Designing a minibinder against a SHOCT domain protein

A methionine sat in the middle of the site, a flexible, oily side chain on a helix crowded with aspartates and glutamates. It belonged to our target, a SHOCT domain-containing protein from Acetobacterium bakii. Every structure and outcome here was a computational prediction, and nothing was measured in an assay.

The target sequence was: MLKERYAKGDIAADDYRERSMILEDEYYQDDYWLYAENAEMIQFKEKYVKGEIDSQEYIEKRTAIKKLHNTSPLNILKERFDNGEISATEYKKIRNE

The starting binder, 63 residues long, was: SELEELERKLKEYYVKKKAYEAEVKRIGMGKISKARRKEMRDGIVEKQKLRRQIRELKEKLAQ

Computed backbone of the complex, before any changes:
Amino acid sequence: MLKERYAKGDIAADDYRERSMILEDEYYQDDYWLYAENAEMIQFKEKYVKGEIDSQEYIEKRTAIKKLHNTSPLNILKERFDNGEISATEYKKIRNE
Amino acid sequence: SELEELERKLKEYYVKKKAYEAEVKRIGMGKISKARRKEMRDGIVEKQKLRRQIRELKEKLAQ
């Protein structure tokens, strides 16, 4: 969608590079897994790619979604498992309690 | 003036952006430190605020 808009002349080259950089940077964030499949985040990413929201709105919304999910007990537990702080057995046991 | 200061800050952002883009091209996004990537994200947010402030001030001065 983004590359397609640029090729059609729907966005300026500077805007295209900025949006591309923000989306690439997203992949390298430690907490990418918290919001990659979040329904609200997916909706906002689509709006961002379509040009319906600017970079400030996208970044700020992403930050807000991350804050909400980072304090969730289940997400904290998953973070510890993914970091190797607890075993798969410990993770499953705590998650089911 | 206020307008000149805002435009100076905007120019400063684009100098930093160009340097950042060159670094990404040279070593890849994954090799750039977390702190530096956050600095650029914060800079993008600030740049958009600067653009709005400049637009609003120019509109006031044209009245």
């Amino acid at each position: 969608m983004l590359k397609e808009r640029y090729a059609k002349g729907d966005i300026a080259a500077d805007d295209y590079r900025e949006r591309s950089m923000i989306l690439e940077d997203e992949y390298y964030q430690d907490d990418y897994w918290l919001y990659a499949e979040n329904a609200e985040m997916i909706q906002f990413k689509e709006k961002y790619v379509k040009g319906e929201i600017d970079s400030q709105e996208y970044i700020e919304k992403r930050t807000a979604i991350k804050k909400l999910h980072n304090t969730s007990p289940l997400n904290i537990l998953k973070e510890r498992f993914d970091n190797g702080e607890i075993s798969a057995t410990e993770y499953k046991k705590i998650r089911n309690e | 003036s206020e307008l000149e200061e805002l435009e100076r800050k905007l120019k400063e952002y684009y100098v930093k952006k160009k340097a950042y883009e060159a670094e990404v091209k040279r070593i890849g996004m994954g090799k750039i430190s977390k702190a530096r990537r956050k600095e650029m994200r914060d800079g993008i947010v600030e740049k958009q605020k600067l653009r709005r402030q400049i637009r609003e001030l120019k509109e006031k001065l044209a009245q």

The binder faced the target with two helices and the loop between them. Each candidate was made from the best design so far, which we will call the baseline.

The first candidate put lysine in place of Met29, in the binder's loop, and computed binding went down. The methionine had rested against the target's Glu24, Asp25 and Tyr28. A positive charge might seem to suit those acids, but the variant could not be placed with confidence, so lost packing was only a possible cause.

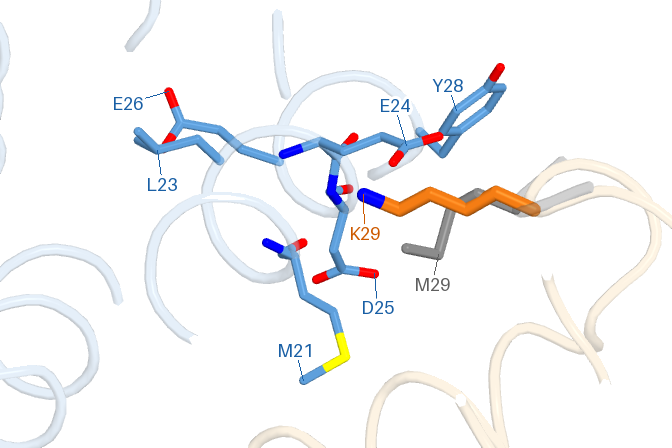
Lysine in place of Met29, overlaid on the earlier pose near target Glu24, Asp25 and Tyr28, with the old side chain gray, the new one orange and target residues blue. The close-ups each come from a single predicted structure, whose polar contacts are dashed; the text goes by what most predictions agree on, which may be fewer bonds.

With tyrosine in place of Glu21, on the binder's first helix, computed binding also went down. The glutamate had formed a salt bridge with the target's Arg17, which a neutral ring cannot do. No reliable pose showed what the tyrosine did instead.

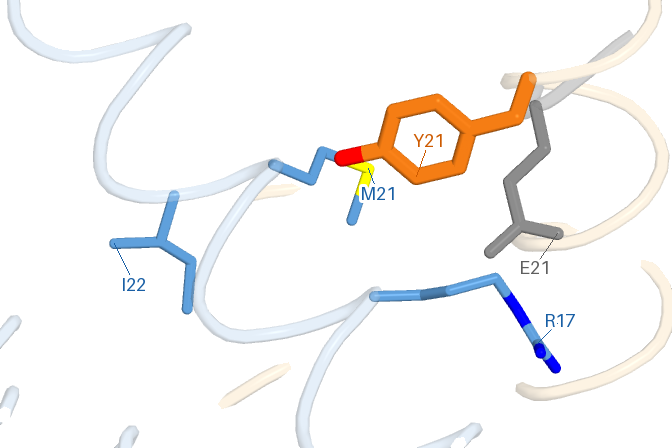
Tyrosine in place of Glu21, overlaid on the earlier pose near target Arg17 and Met21.

On the binder's second helix, tyrosines in place of Ile44 and Gln48 sent computed binding down. The isoleucine had nestled among the target's Glu18, Ile22 and Ile59, and the glutamine against its Gln56. The rings may have been too bulky, but the pose was uncertain and neither could be blamed alone.

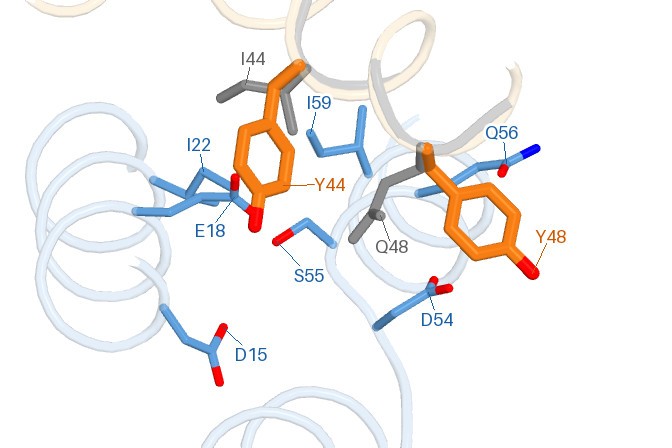
Tyrosines in place of Ile44 and Gln48, overlaid on the earlier pose near target Glu18, Ile22, Gln56 and Ile59.

Next came methionine in place of Gly30, in the loop, with histidine in place of Lys47, on the second helix. Computed binding went down. The glycine had only grazed the target's Tyr28, while the lysine had paired with its Glu18. Without a dependable model of the complex, the cause stayed open.

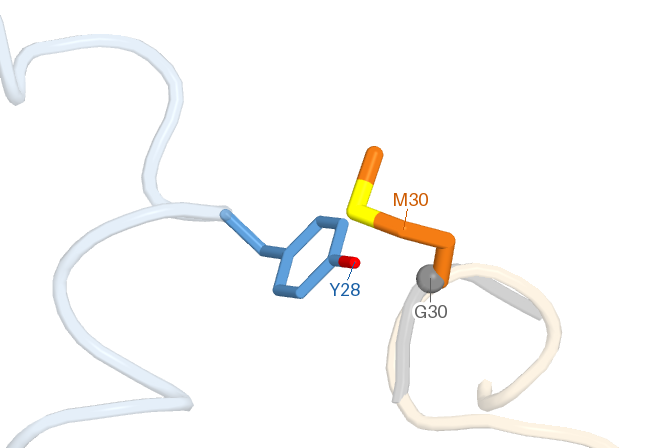
Methionine in place of Gly30, overlaid on the earlier pose beside target Tyr28.

Glutamine in place of Glu21 and tyrosine in place of Arg37, one on each helix, brought computed binding down. The binder's arginine had lain against the target's Asp25 and Tyr28, forming a salt bridge with the former and a hydrogen bond to the latter's backbone. Both edits removed charge pairs, a plausible cost, though the new arrangement was unresolved.

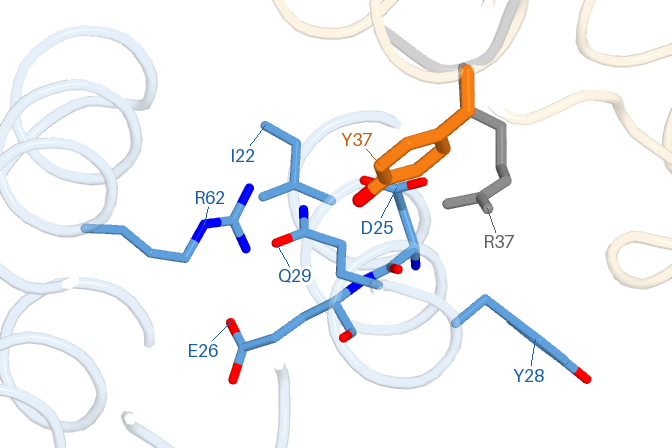
Tyrosine in place of Arg37, overlaid on the earlier pose near target Asp25 and Tyr28.

Another candidate carried lysine in place of Tyr14, on the first helix, and tryptophan in place of Gly30. Again computed binding went down. The original residues had merely brushed the target's Asp14 and Tyr28, respectively, and no trustworthy pose emerged, so the contacts offered no explanation.

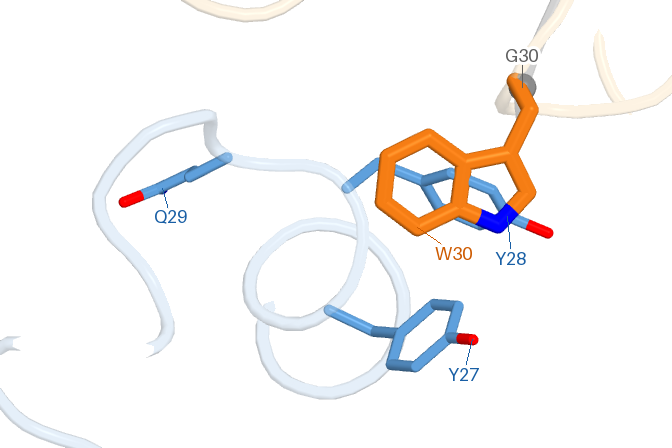
Tryptophan in place of Gly30, overlaid on the earlier pose near target Tyr27, Tyr28 and Gln29.

Then came phenylalanine in place of Lys17 with tyrosine in place of Glu21, a turn apart on the first helix. Computed binding went up sharply, and this became the baseline. The lysine had paired with the target's Asp14 but sat near the like charge of its Arg17. The phenylalanine lay across the target's Arg17, Glu18 and Met21, and the tyrosine joined it against Arg17 and Met21. Aromatic rings suit both methionine and the carbon stems of long charged side chains.

Elsewhere, binder Tyr14 settled against target Asp14, binder Val24 met target Met21, and binder Gln48 hydrogen-bonded to target Asp54, while the binder's Tyr20 and Arg37 gave up some packing. Since the tyrosine edit alone had lowered computed binding, the gain appeared to need the phenylalanine.

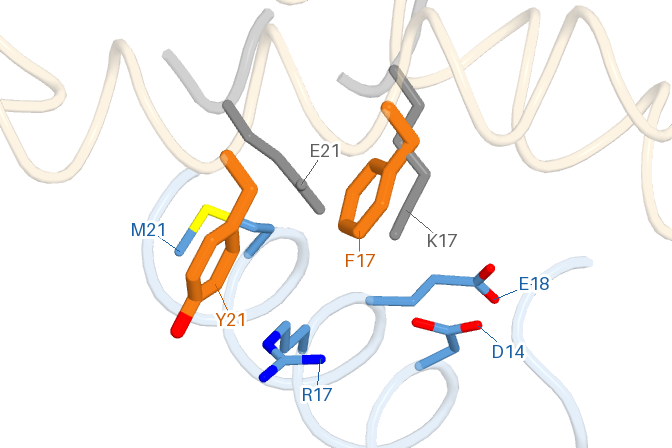
Phenylalanine in place of Lys17 and tyrosine in place of Glu21, with target Asp14, Arg17, Glu18 and Met21.

Leucine in place of Lys25, on the first helix, and histidine in place of Met29 drove computed binding far down. The lysine had only skimmed the target's Met21 and Glu24, whereas the methionine had been well seated. That cast suspicion on the loop edit, although paired edits and an uncertain pose could not settle it.

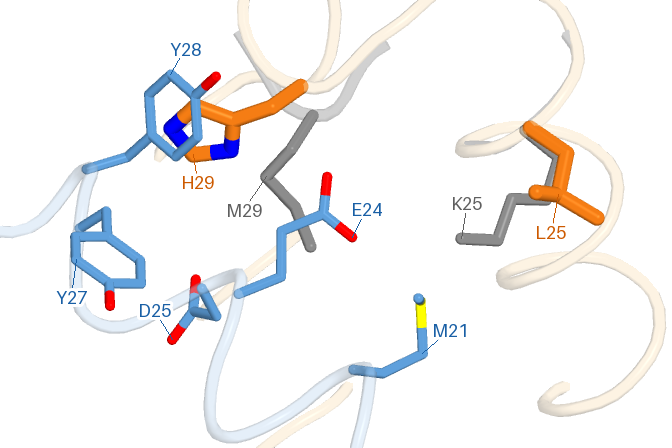
Leucine in place of Lys25 and histidine in place of Met29, overlaid on the earlier pose near target Met21, Glu24, Asp25 and Tyr28.

With aspartate in place of Lys18, on the first helix, and leucine in place of Gly43, on the second, computed binding went up, and both edits entered the baseline. The contacts did not explain why. The lysine had hardly reached the target's Asp14, and the aspartate put a like charge beside it. Binder position 43 made no steady contact before or after, and binder Ile44 lost its packing against target Ile59. Leucine favors a helix much more than glycine does and may have steadied the binder, but that edit was never tested alone.

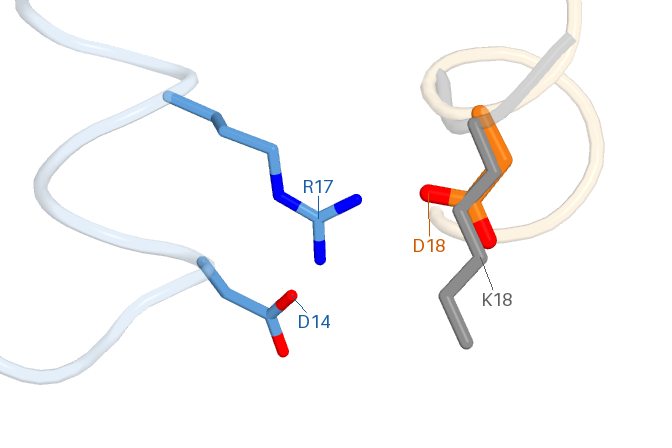
Aspartate in place of Lys18, with target Asp14 and Arg17.

Lysine in place of Met29 returned, now with tyrosine in place of Gln48, and computed binding went down steeply. The lysine formed a salt bridge with the target's Glu24 and still leaned on its Tyr28, but lacked methionine's packing against Glu24 and Asp25. The tyrosine traded glutamine's hydrogen bond to target Asp54 for one to Glu18, and spread over more of the surface. Meanwhile, binder Tyr21 slipped off target Met21, and binder Tyr14 off target Asp14. Attractive local contacts may have come at the expense of the wider fit.

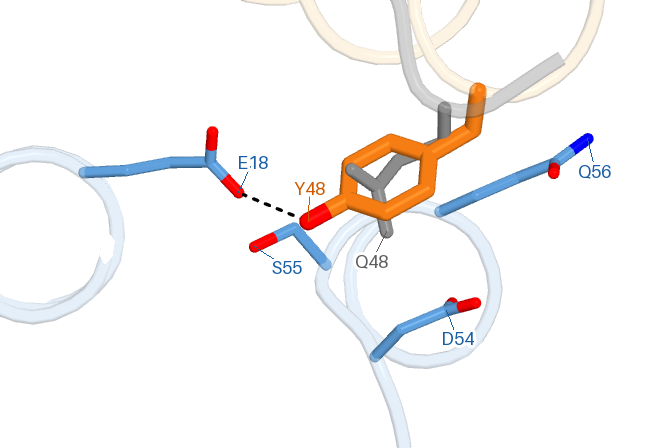
Tyrosine in place of Gln48, with target Glu18, Asp54, Ser55 and Gln56.

Glycine in place of Lys47, on the second helix, moved computed binding up and was carried forward. The lysine's salt bridge to target Glu18 vanished, and the glycine made no lasting contact. However, binder Tyr13 now packed against that glutamate, binder Tyr14 hydrogen-bonded to target Asp14, and binder Arg37 reached the backbone of target Asp25. Binder Asp18 also no longer crowded target Asp14. Removing a long side chain perhaps let the helices settle better, outweighing contacts lost with the target's Ile59 and Asp54.

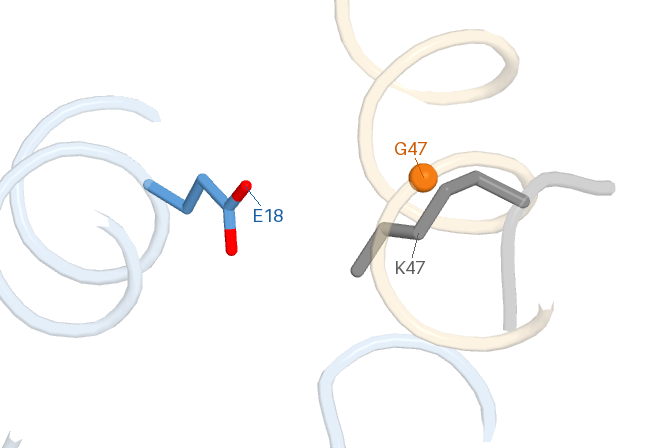
Glycine in place of Lys47, beside target Glu18.

When the second helix took lysine in place of Arg41, computed binding went down. The lysine kept the salt bridge to target Asp25 and, like arginine, sat near target Arg62, but it no longer packed against target Ile22. Nearby, binder Arg37 lost part of its hold on the target's Asp25 and Tyr28. Arginine's reach and shape seemed to matter beyond its charge.

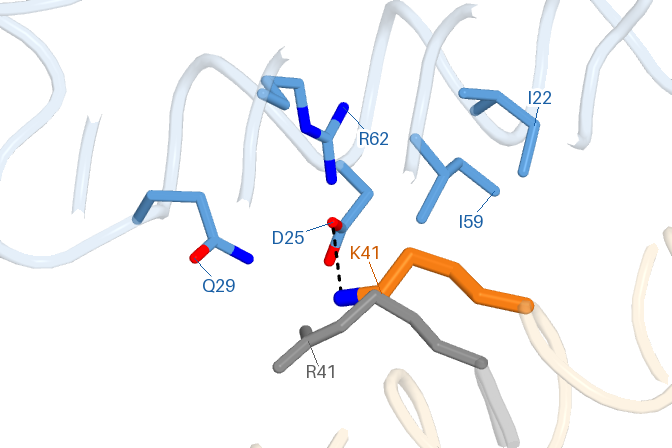
Lysine in place of Arg41, with target Ile22, Asp25 and Arg62.

Glutamate in place of Tyr21 restored a starting residue, and computed binding stayed about level, so the baseline kept its tyrosine. The glutamate regained the salt bridge to target Arg17 while still lying against target Met21, which the binder's Tyr20 and Ile44 now touched too. Either residue apparently served here, pointing again to binder Phe17 as the main source of the earlier jump.

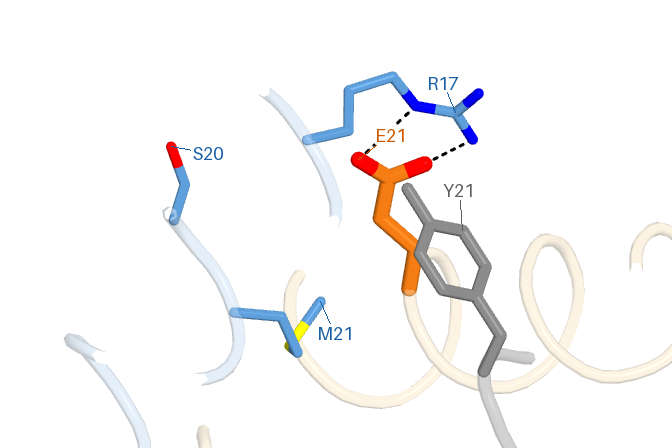
Glutamate in place of Tyr21, with target Arg17, Ser20 and Met21.

For lysine in place of Phe17 together with tyrosine in place of Gln48, computed binding went down. The lysine exchanged the ring's packing for salt bridges to the target's Asp14 and Glu18, and the binder's Tyr13 and Tyr14 lost their hydrogen bonds to those acids. The glutamine had been hydrogen-bonding to the target's Asp15, Glu18 and Ser55; the tyrosine packed broadly but bonded only to Glu18. Either edit could have been responsible.

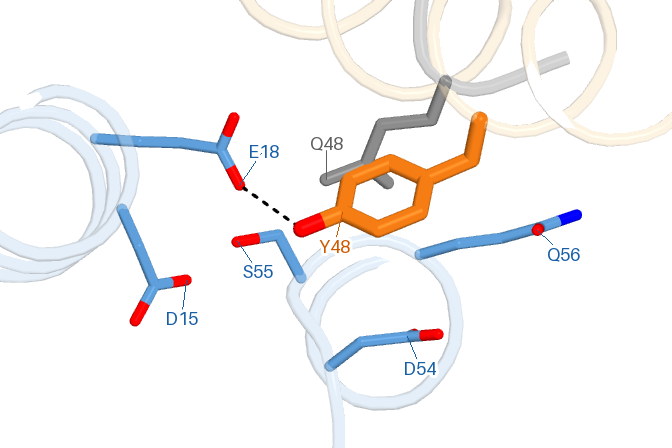
Tyrosine in place of Gln48, with the old binder overlaid on the new pose, near target Asp15, Glu18 and Ser55.

Histidine in place of Arg41 and glutamine in place of Arg51, both on the second helix, took computed binding down. The histidine packed against the target's Ile22 and Ile59 and hydrogen-bonded to its Arg62, relieving a like-charge encounter but giving up the salt bridge to Asp25. The glutamine offered a hydrogen bond to target Glu18 where arginine had bridged to Asp15 and Glu18. On such an acidic surface, the lost positive charges probably outweighed the gains.

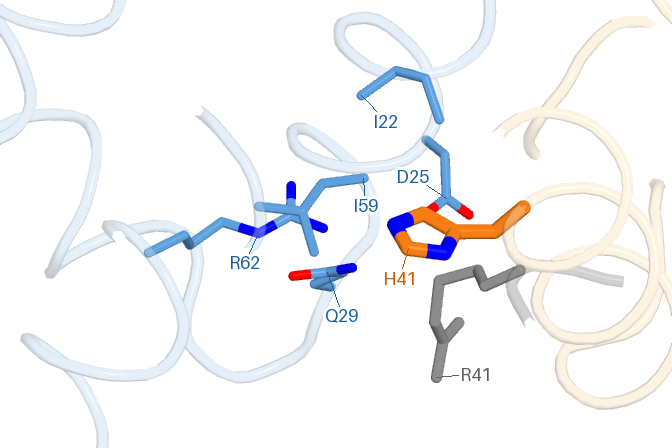
Histidine in place of Arg41, with target Ile22, Asp25, Ile59 and Arg62.

On the same helix, glutamine in place of Arg37 came with aspartate in place of Arg52, and computed binding went down a long way. The glutamine scarcely reached the target's Asp25 and Tyr28, which arginine had held through packing, a salt bridge and backbone hydrogen bonds. The aspartate turned a salt bridge with target Asp54 into a meeting of like charges. Bridges from binder Lys34 to target Asp30 and from binder Arg51 to target Asp15 disappeared as well, suggesting that both ends of the interface had loosened.

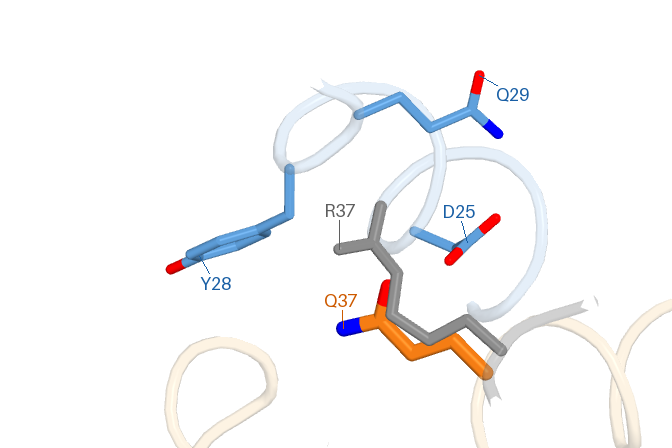
Glutamine in place of Arg37, with target Asp25, Tyr28 and Gln29.

The best design overall carried phenylalanine in place of Lys17, aspartate in place of Lys18, tyrosine in place of Glu21, leucine in place of Gly43 and glycine in place of Lys47. Its computed binding was far above that of the start, and its interface was predicted with confidence. In that model, binder Asp18 formed a salt bridge with target Arg17.

Its sequence was: SELEELERKLKEYYVKFDAYYAEVKRIGMGKISKARRKEMRDLIVEGQKLRRQIRELKEKLAQ

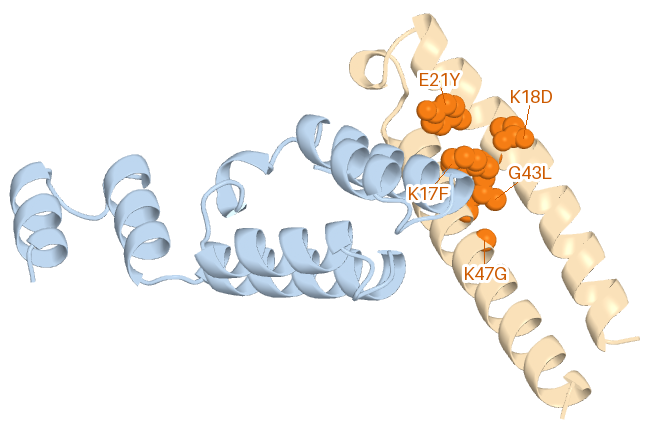
The whole final complex, with the target pale blue, the binder pale orange and the side chains that differ from the start as orange spheres.

So what did this target want? The predictions favored nonpolar cover around its Met21, above all an aromatic ring at binder position 17, supported by valine at 24. With that ring present, position 21 accepted tyrosine or glutamate. In the loop they favored methionine at 29, against the target's Glu24, Asp25 and Tyr28.

Along the second helix, the favored design met the target's acids with arginines: binder positions 37 and 41 at Asp25, 51 at Asp15 and Glu18, and 52 at Asp54, though only 41 was tested alone. Between them it had isoleucine at 44 for packing, glycine at 47 and glutamine at 48 for hydrogen bonding. The predictions argued against shortening those arginines or replacing the loop methionine and, from paired edits only, against bulk at 30 or tyrosine at 48. Nor did they reward every available salt bridge: lysines at binder positions 17, 29 and 47 each found an acidic partner, yet the favored design had none of them.